Design review of a minibinder for an OTU domain-containing protein

A glutamate surrounded by hydrophobic and aromatic side chains marks this site on the target, an OTU domain-containing protein from Apocrita. Every structure and outcome described here is a computed prediction, and none comes from an experiment.

Target sequence: MISTARLRCAEGTFRVHNIYGDGNCMFRAISYILWRNEDEHRYLRSMVVQHVKENWHEYGPFVIAEWNISDRQTYDNYMNMVGTFASELECTVATRMYDMNLSIYREINDRHELKRVFHNHVSSQFATARLLFTGNSDSGHYDVLIPD

Starting binder sequence: MEPYKLALEQVRLALAKAGVDVDYDWDNLTEEDVDDIEATASGFSPSTRRIVSAFARIWKEEKSQ

Folding the sequences together gives this model.
Amino acid sequence: MISTARLRCAEGTFRVHNIYGDGNCMFRAISYILWRNEDEHRYLRSMVVQHVKENWHEYGPFVIAEWNISDRQTYDNYMNMVGTFASELECTVATRMYDMNLSIYREINDRHELKRVFHNHVSSQFATARLLFTGNSDSGHYDVLIPD
Amino acid sequence: MEPYKLALEQVRLALAKAGVDVDYDWDNLTEEDVDDIEATASGFSPSTRRIVSAFARIWKEEKSQ
């Protein structure tokens, strides 16, 4: 569902696709960007988790830092559970696996203006995942921004 | 993916989600910048503090070589 409200920032004007509000919202948002539906969030979650497990030498230290989980199987059991909130790590891994740039925005108290609070540009040839983050770090939500 | 690049991205993302508006030269951080990042993170969630601490350790190891 795409809102008719237009939000402005330095990069242009956007509309919001509202993501279903559950613990899967990061995976739902990326699923929508990749495949134009949220329903692939379980598949995406499983692919991200598998990639982290296969590259544990690279990602393991951050899994330990984020979750205090020190082995691959425990991470798999935890993060593959539907509804488990993704961390910054899973978001980063997802965008890198699928060759995306990433921008995260917050709404200034007026719903008509956005501030870009994070941008990671990898290649001009990649699509950019544009996420609207609302709430605070431990109770936040992601929606998708669509260029108008 | 190099551990340093991943650590840097994680810290930037964690700080952005926490609402911290900082203007570091992320490509040319100094030890003073890294110490400031750690001090700033001390007021945030335990997971953010752990990510920042891991980053600082990796950064210092990279600079010592």

The 65-residue binder lays its first helix across target Phe62, Glu88 and Phe118, while its third helix reaches target Ala65 and Glu66. Each variant is compared with the baseline, the best design so far. Mutated residues belong to the binder, and the partners they touch belong to the target.

Arg50→Tyr replaces a third-helix arginine that rests on target Ala65 and hydrogen-bonds to the backbone of Ala65 and Glu66. It probably makes no difference to predicted binding, and the baseline stays. The tyrosine cannot be placed reliably, so contacts offer no explanation.

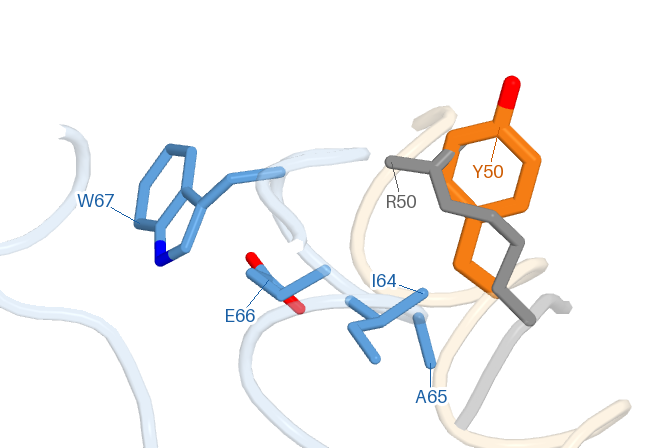
Arg50→Tyr near target Ala65 and Glu66, with the old side chain gray, the new one orange and target residues blue. Each close-up shows one of several predicted models, with close polar atoms joined by dashes; the description keeps to bonds found in a majority of the models.

Glu9→Lys reverses a first-helix charge that lies against target Thr92 and pairs with Arg96. This form is predicted to perform worse than the baseline and is dropped. Its pose is uncertain, but a lysine would plausibly repel Arg96.

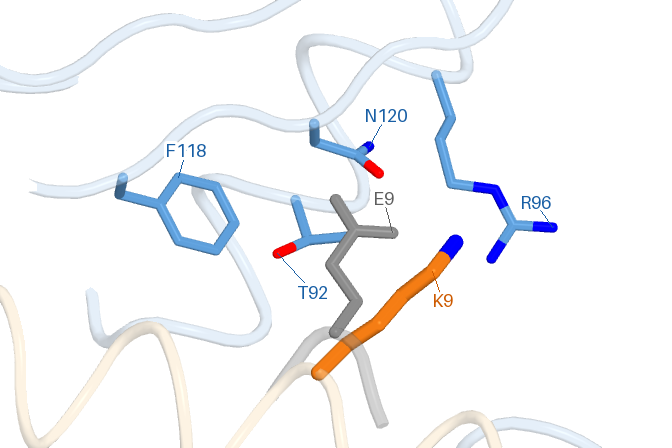
Glu9→Lys near target Thr92 and Arg96.

Arg50→His puts an imidazole in place of the arginine bonded to the backbone of target Ala65 and Glu66. Incorporating it is not expected to alter affinity, so arginine remains. Histidine retains both Ala65 contacts, which suggests that the bond to Glu66 is dispensable.

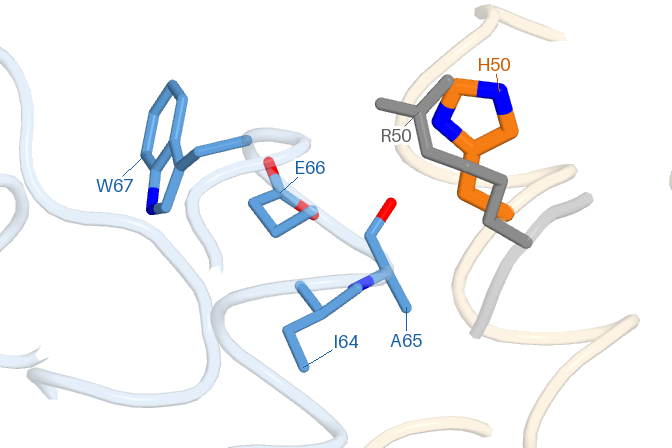
Arg50→His beside target Ala65 and Glu66.

Ala14→Ile enlarges a first-helix residue that only grazes target Glu88. It probably improves binding in the model and joins the baseline. Isoleucine settles against Glu88, while binder Ser47 gains contact with target Glu66, and binder Ile51 with target Phe62 and Ala65. The added bulk may fill a gap and help seat the third helix.

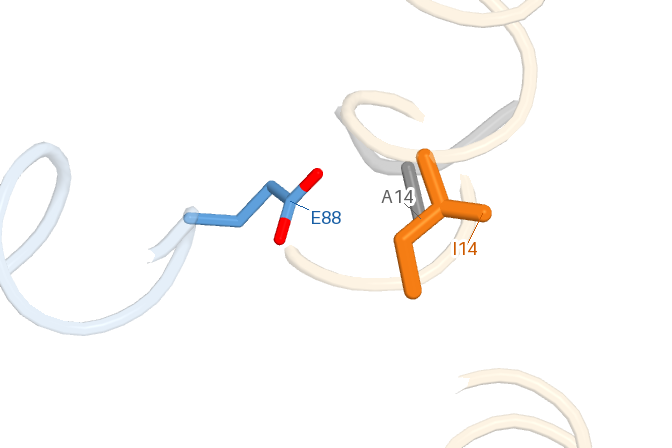
Ala14→Ile beside target Glu88.

Leu13→Arg puts a charge where a first-helix leucine nestles among target Glu88, Ile104 and Phe118. This form performs far worse than the baseline in the prediction and is discarded. No dependable pose emerges, but this largely hydrophobic patch is probably a costly place to bury an arginine.

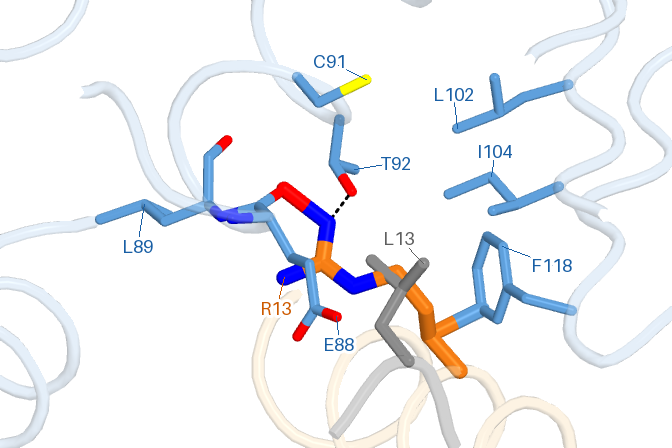
Leu13→Arg among target Glu88, Ile104 and Phe118.

Ala54→His changes a third-helix residue with no consistent target contact. Incorporating it is predicted to boost affinity greatly, and it is carried forward. The ring lies against target Phe62 and Ala65, likely covering surface that alanine cannot reach. Binder Leu6 also gains target Leu89, while binder Ile51 leaves Ala65.

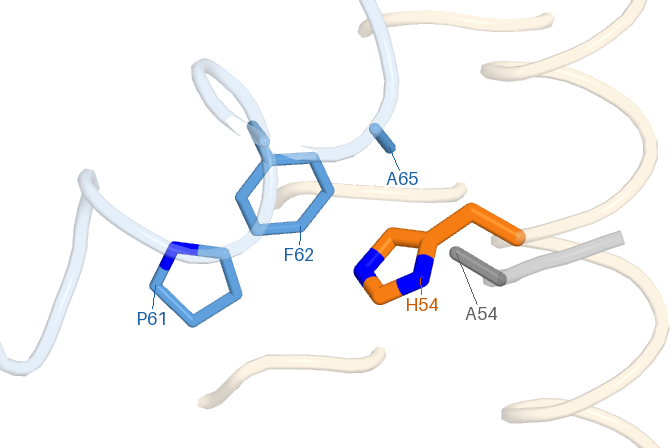
Ala54→His near target Pro61, Phe62 and Ala65.

Ala18→Asn and Ser47→Arg come together. In the first helix, the alanine's backbone hydrogen-bonds to target Ser137, and in the third, the serine touches target Glu66. The pair probably improves modelled binding, and both enter the baseline. Asn18 hydrogen-bonds to Ser137. Arg47 lies along target Glu66 and Trp67, bonds to the Ser137 backbone, and forms salt bridges with Glu66, Glu88 and Asp138. Binder Ser45 also gains a bond to Asp138. A positive charge should suit this acidic cluster, although neither mutation can be credited alone.

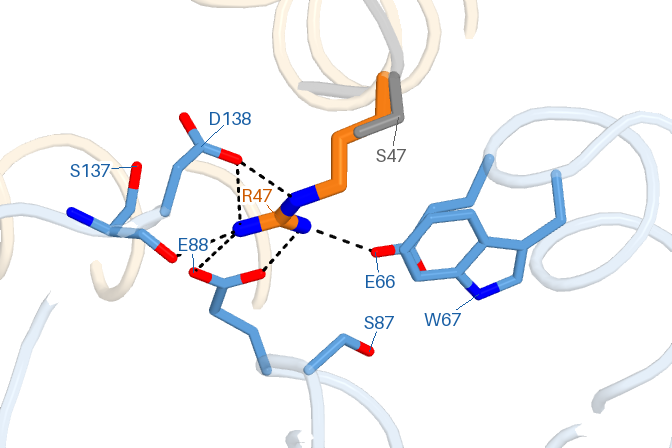
Ser47→Arg among target Glu66, Trp67, Glu88 and Asp138.

Asn18→Thr alters the residue now hydrogen-bonded to target Ser137. The threonine form is computed to perform far worse than the baseline, so asparagine stays. Threonine hardly reaches Ser137, suggesting that its shorter, branched side chain fits poorly here.

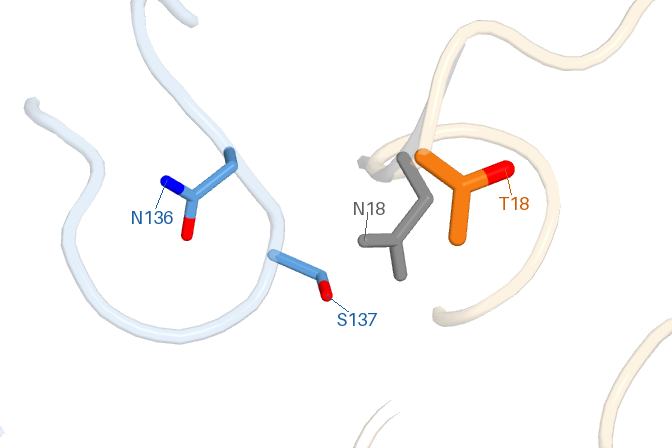
Asn18→Thr near target Asn136 and Ser137.

Arg50→Leu and Ile51→Arg change third-helix neighbors, one bonded to the backbone of target Ala65 and Glu66, the other resting on Glu66. Incorporating them is expected to reduce affinity sharply, and neither is kept. Leu50 makes no lasting contact. Arg51 forms salt bridges with target Glu66 and Glu88, but binder Arg47 loses its links to Glu88 and Ser137. The two arginines may be competing for one acidic cluster.

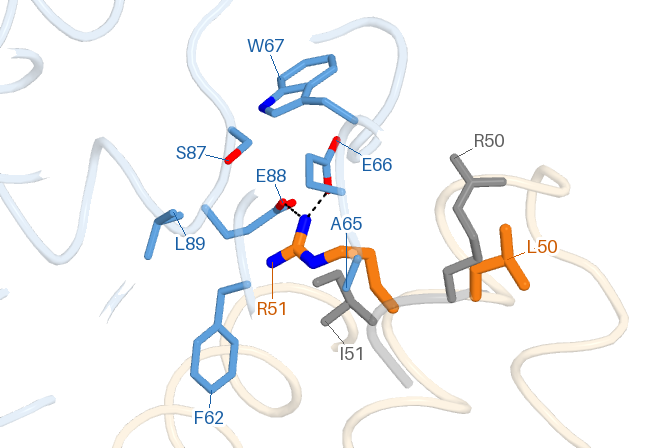
Arg50→Leu and Ile51→Arg near target Ala65, Glu66 and Glu88.

Lys17→Phe and Arg47→Met remove two positive charges. The first-helix lysine pairs with target Glu88, touches Phe133 and Ser137, and hydrogen-bonds to Tyr142, while the arginine bridges the acidic cluster. Together the mutations probably impair binding severely in the model, and the baseline stands. Neither new residue can be located with confidence. Lost charge pairing is a likely cause, though the two effects cannot be separated.

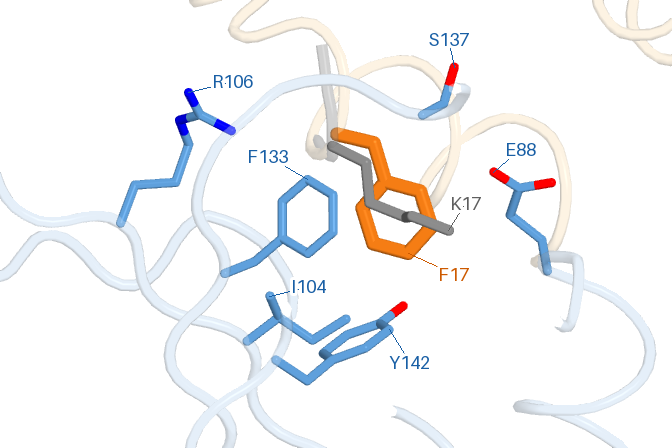
Lys17→Phe, laid onto the earlier design's pose, near target Glu88, Phe133 and Tyr142.

Asp21→Ser neutralizes a loop residue that forms a salt bridge with target Lys115. This form is predicted to perform on a par with the baseline and is not adopted. Serine hydrogen-bonds to Lys115 instead, which may be an adequate substitute.

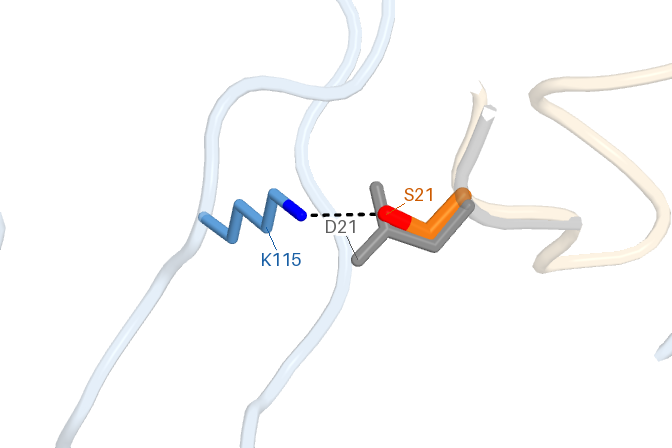
Asp21→Ser beside target Lys115.

Leu13→Arg and Ile51→Asp put charges in place of a leucine against target Glu88 and Phe118 and an isoleucine against target Glu66. Incorporating them is predicted to reduce affinity greatly, and both are dropped. The pose is unresolved. Aspartate might repel Glu66, but the earlier result for Leu13→Arg alone could account for the loss.

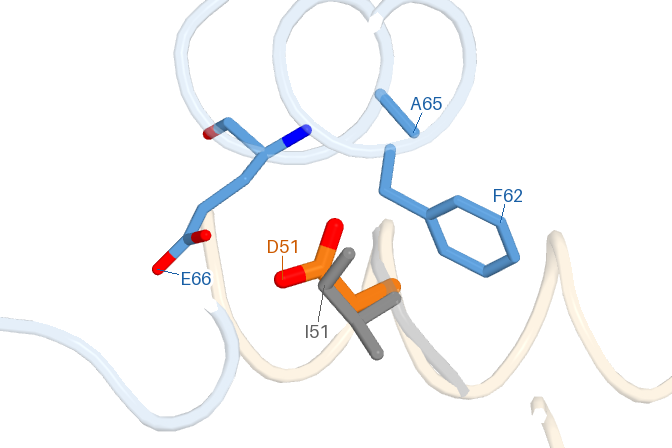
Ile51→Asp, laid onto the earlier design's pose, near target Phe62, Ala65 and Glu66.

Asp21→Glu lengthens the loop acid paired with target Lys115. It probably makes no difference to computed binding, and aspartate stays. Glutamate rests against Lys115 without the salt bridge, again suggesting that this charge pair matters little.

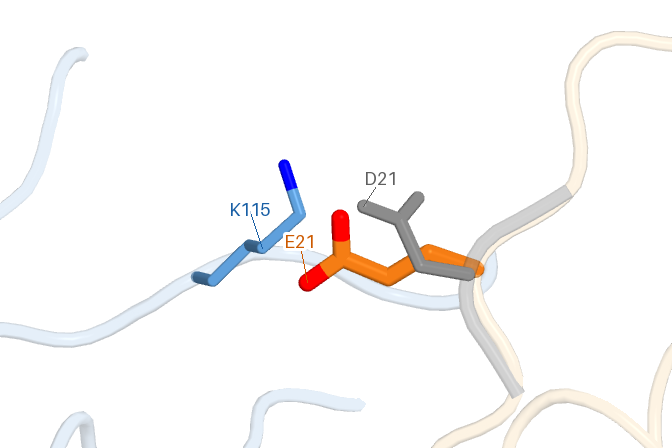
Asp21→Glu beside target Lys115.

Lys17→Ser shortens the side chain that reaches target Glu88, Phe133, Ser137 and Tyr142. The serine form performs worse than the baseline in the model and is set aside. It still touches Phe133 and Ser137, but loses the Glu88 salt bridge, the Tyr142 hydrogen bond and a backbone bond to target Arg106. Lysine's reach and charge both appear useful.

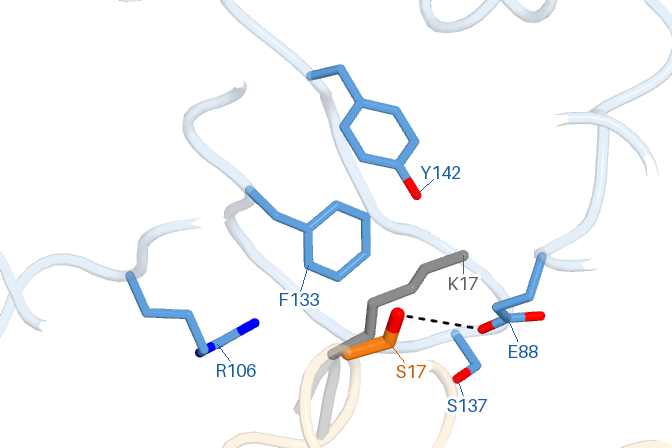
Lys17→Ser near target Glu88, Phe133, Ser137 and Tyr142.

Ala7→Lys and Asp21→Ser change a first-helix alanine against target Phe62 and the loop partner of target Lys115. Incorporating them is expected to reduce affinity steeply, so the baseline holds. Lys7 still meets Phe62, while Ser21 only brushes Lys115. Because Asp21→Ser alone is neutral, suspicion falls on the lysine, perhaps too long and polar for this aromatic surface.

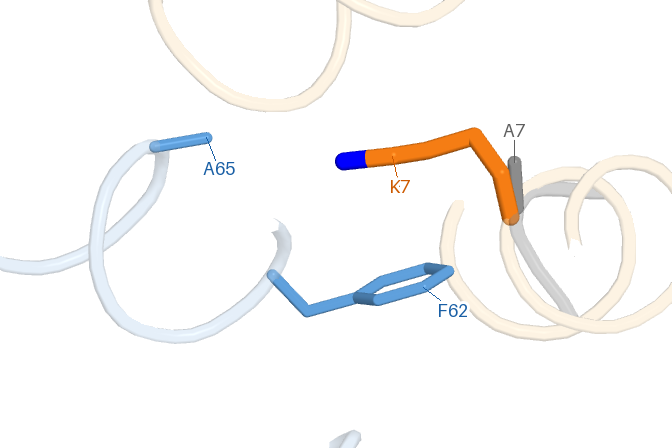
Ala7→Lys near target Phe62 and Ala65.

Leu6→Ile and Glu9→Thr both fall in the first helix. The leucine touches target Tyr59, Phe62 and Leu89, and the glutamate now touches target Phe118 and hydrogen-bonds to Thr92. The pair probably leaves predicted binding unchanged and is not retained. Ile6 trades Leu89 for target Glu58, and Thr9 keeps both partners without the hydrogen bond. Binder Gln10 loses its bonds to Leu89 and Thr92, which new third-helix contacts with target Pro61 and Phe62 may offset.

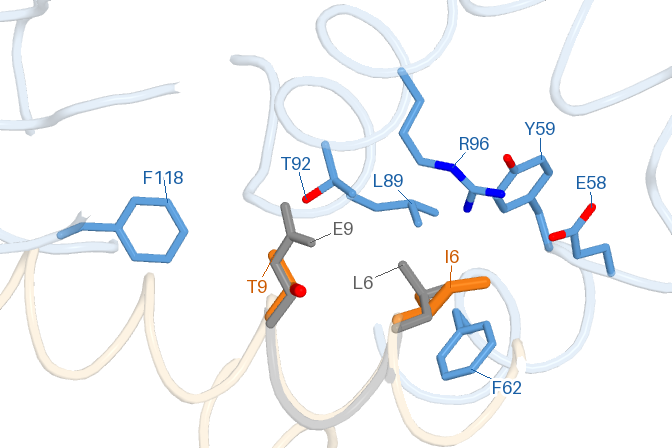
Leu6→Ile and Glu9→Thr near target Tyr59, Phe62, Thr92 and Phe118.

Ser45→Phe replaces a loop serine hydrogen-bonded to target Asp138. This form is predicted to perform far worse than the baseline, and serine stays. Its placement is unclear, but a phenyl ring cannot supply that bond and may crowd the target loop.

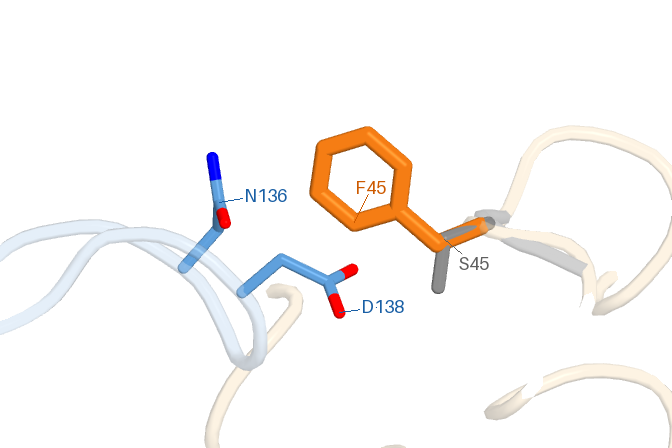
Ser45→Phe, laid onto the earlier design's pose, near target Asn136 and Asp138.

Gly19→Trp and Arg47→His change a loop glycine that skims target Arg106 and the arginine bridging the acidic cluster. Incorporating them is computed to reduce affinity greatly, and neither is kept. Trp19 lies against target Arg106 and Lys115. His47 still touches target Glu66 and Trp67 but makes no salt bridges. Their loss is a plausible cause, although replacing the glycine may also strain the loop.

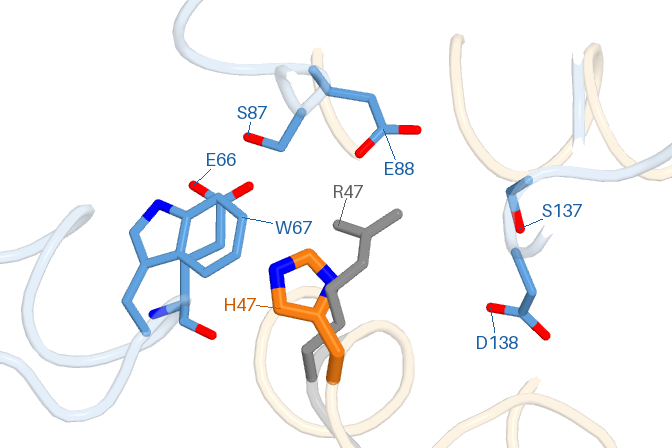
Arg47→His among target Glu66, Trp67, Glu88 and Asp138.

The best design carries Ala14→Ile, Ala18→Asn, Ser47→Arg and Ala54→His. It is predicted to bind far better than the starting design, with a confidently modelled interface.

Final binder sequence: MEPYKLALEQVRLILAKNGVDVDYDWDNLTEEDVDDIEATASGFSPRTRRIVSHFARIWKEEKSQ

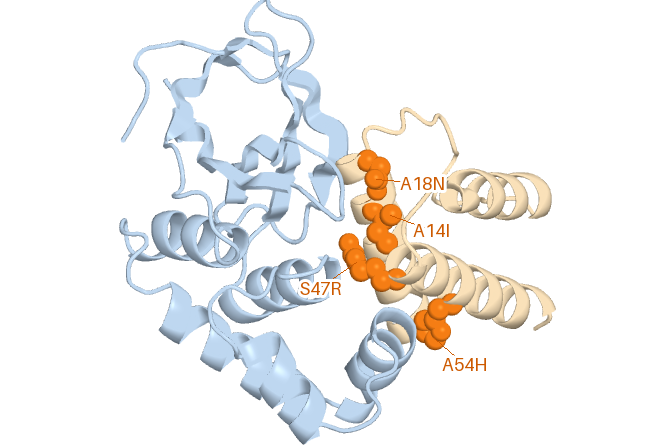
The final complex, with the target pale blue, the binder pale orange and the side chains that differ from the start as orange spheres.

The predictions favor a binder whose first helix fits closely around target Glu88, with hydrophobic Leu13 and Ile14 against it and a long, positive Lys17 pairing with its charge. They favor small Ala7 and the ring of His54 over target Phe62. At the acidic cluster of target Glu66, Glu88 and Asp138, the preferred arrangement is binder Arg47, supported by polar Asn18 and Ser45 bonding to target Ser137 and Asp138, though position 47 is never mutated alone.

Binder positions 21 and 50 tolerate the single mutations tried, and positions 6 and 9 accept isoleucine and threonine together. The predictions argue against positive charge at binder positions 9 and 13, and probably at 7. They also disfavor serine at 17, threonine at 18, a bulky aromatic at 45, and moving the arginine from 50 to 51.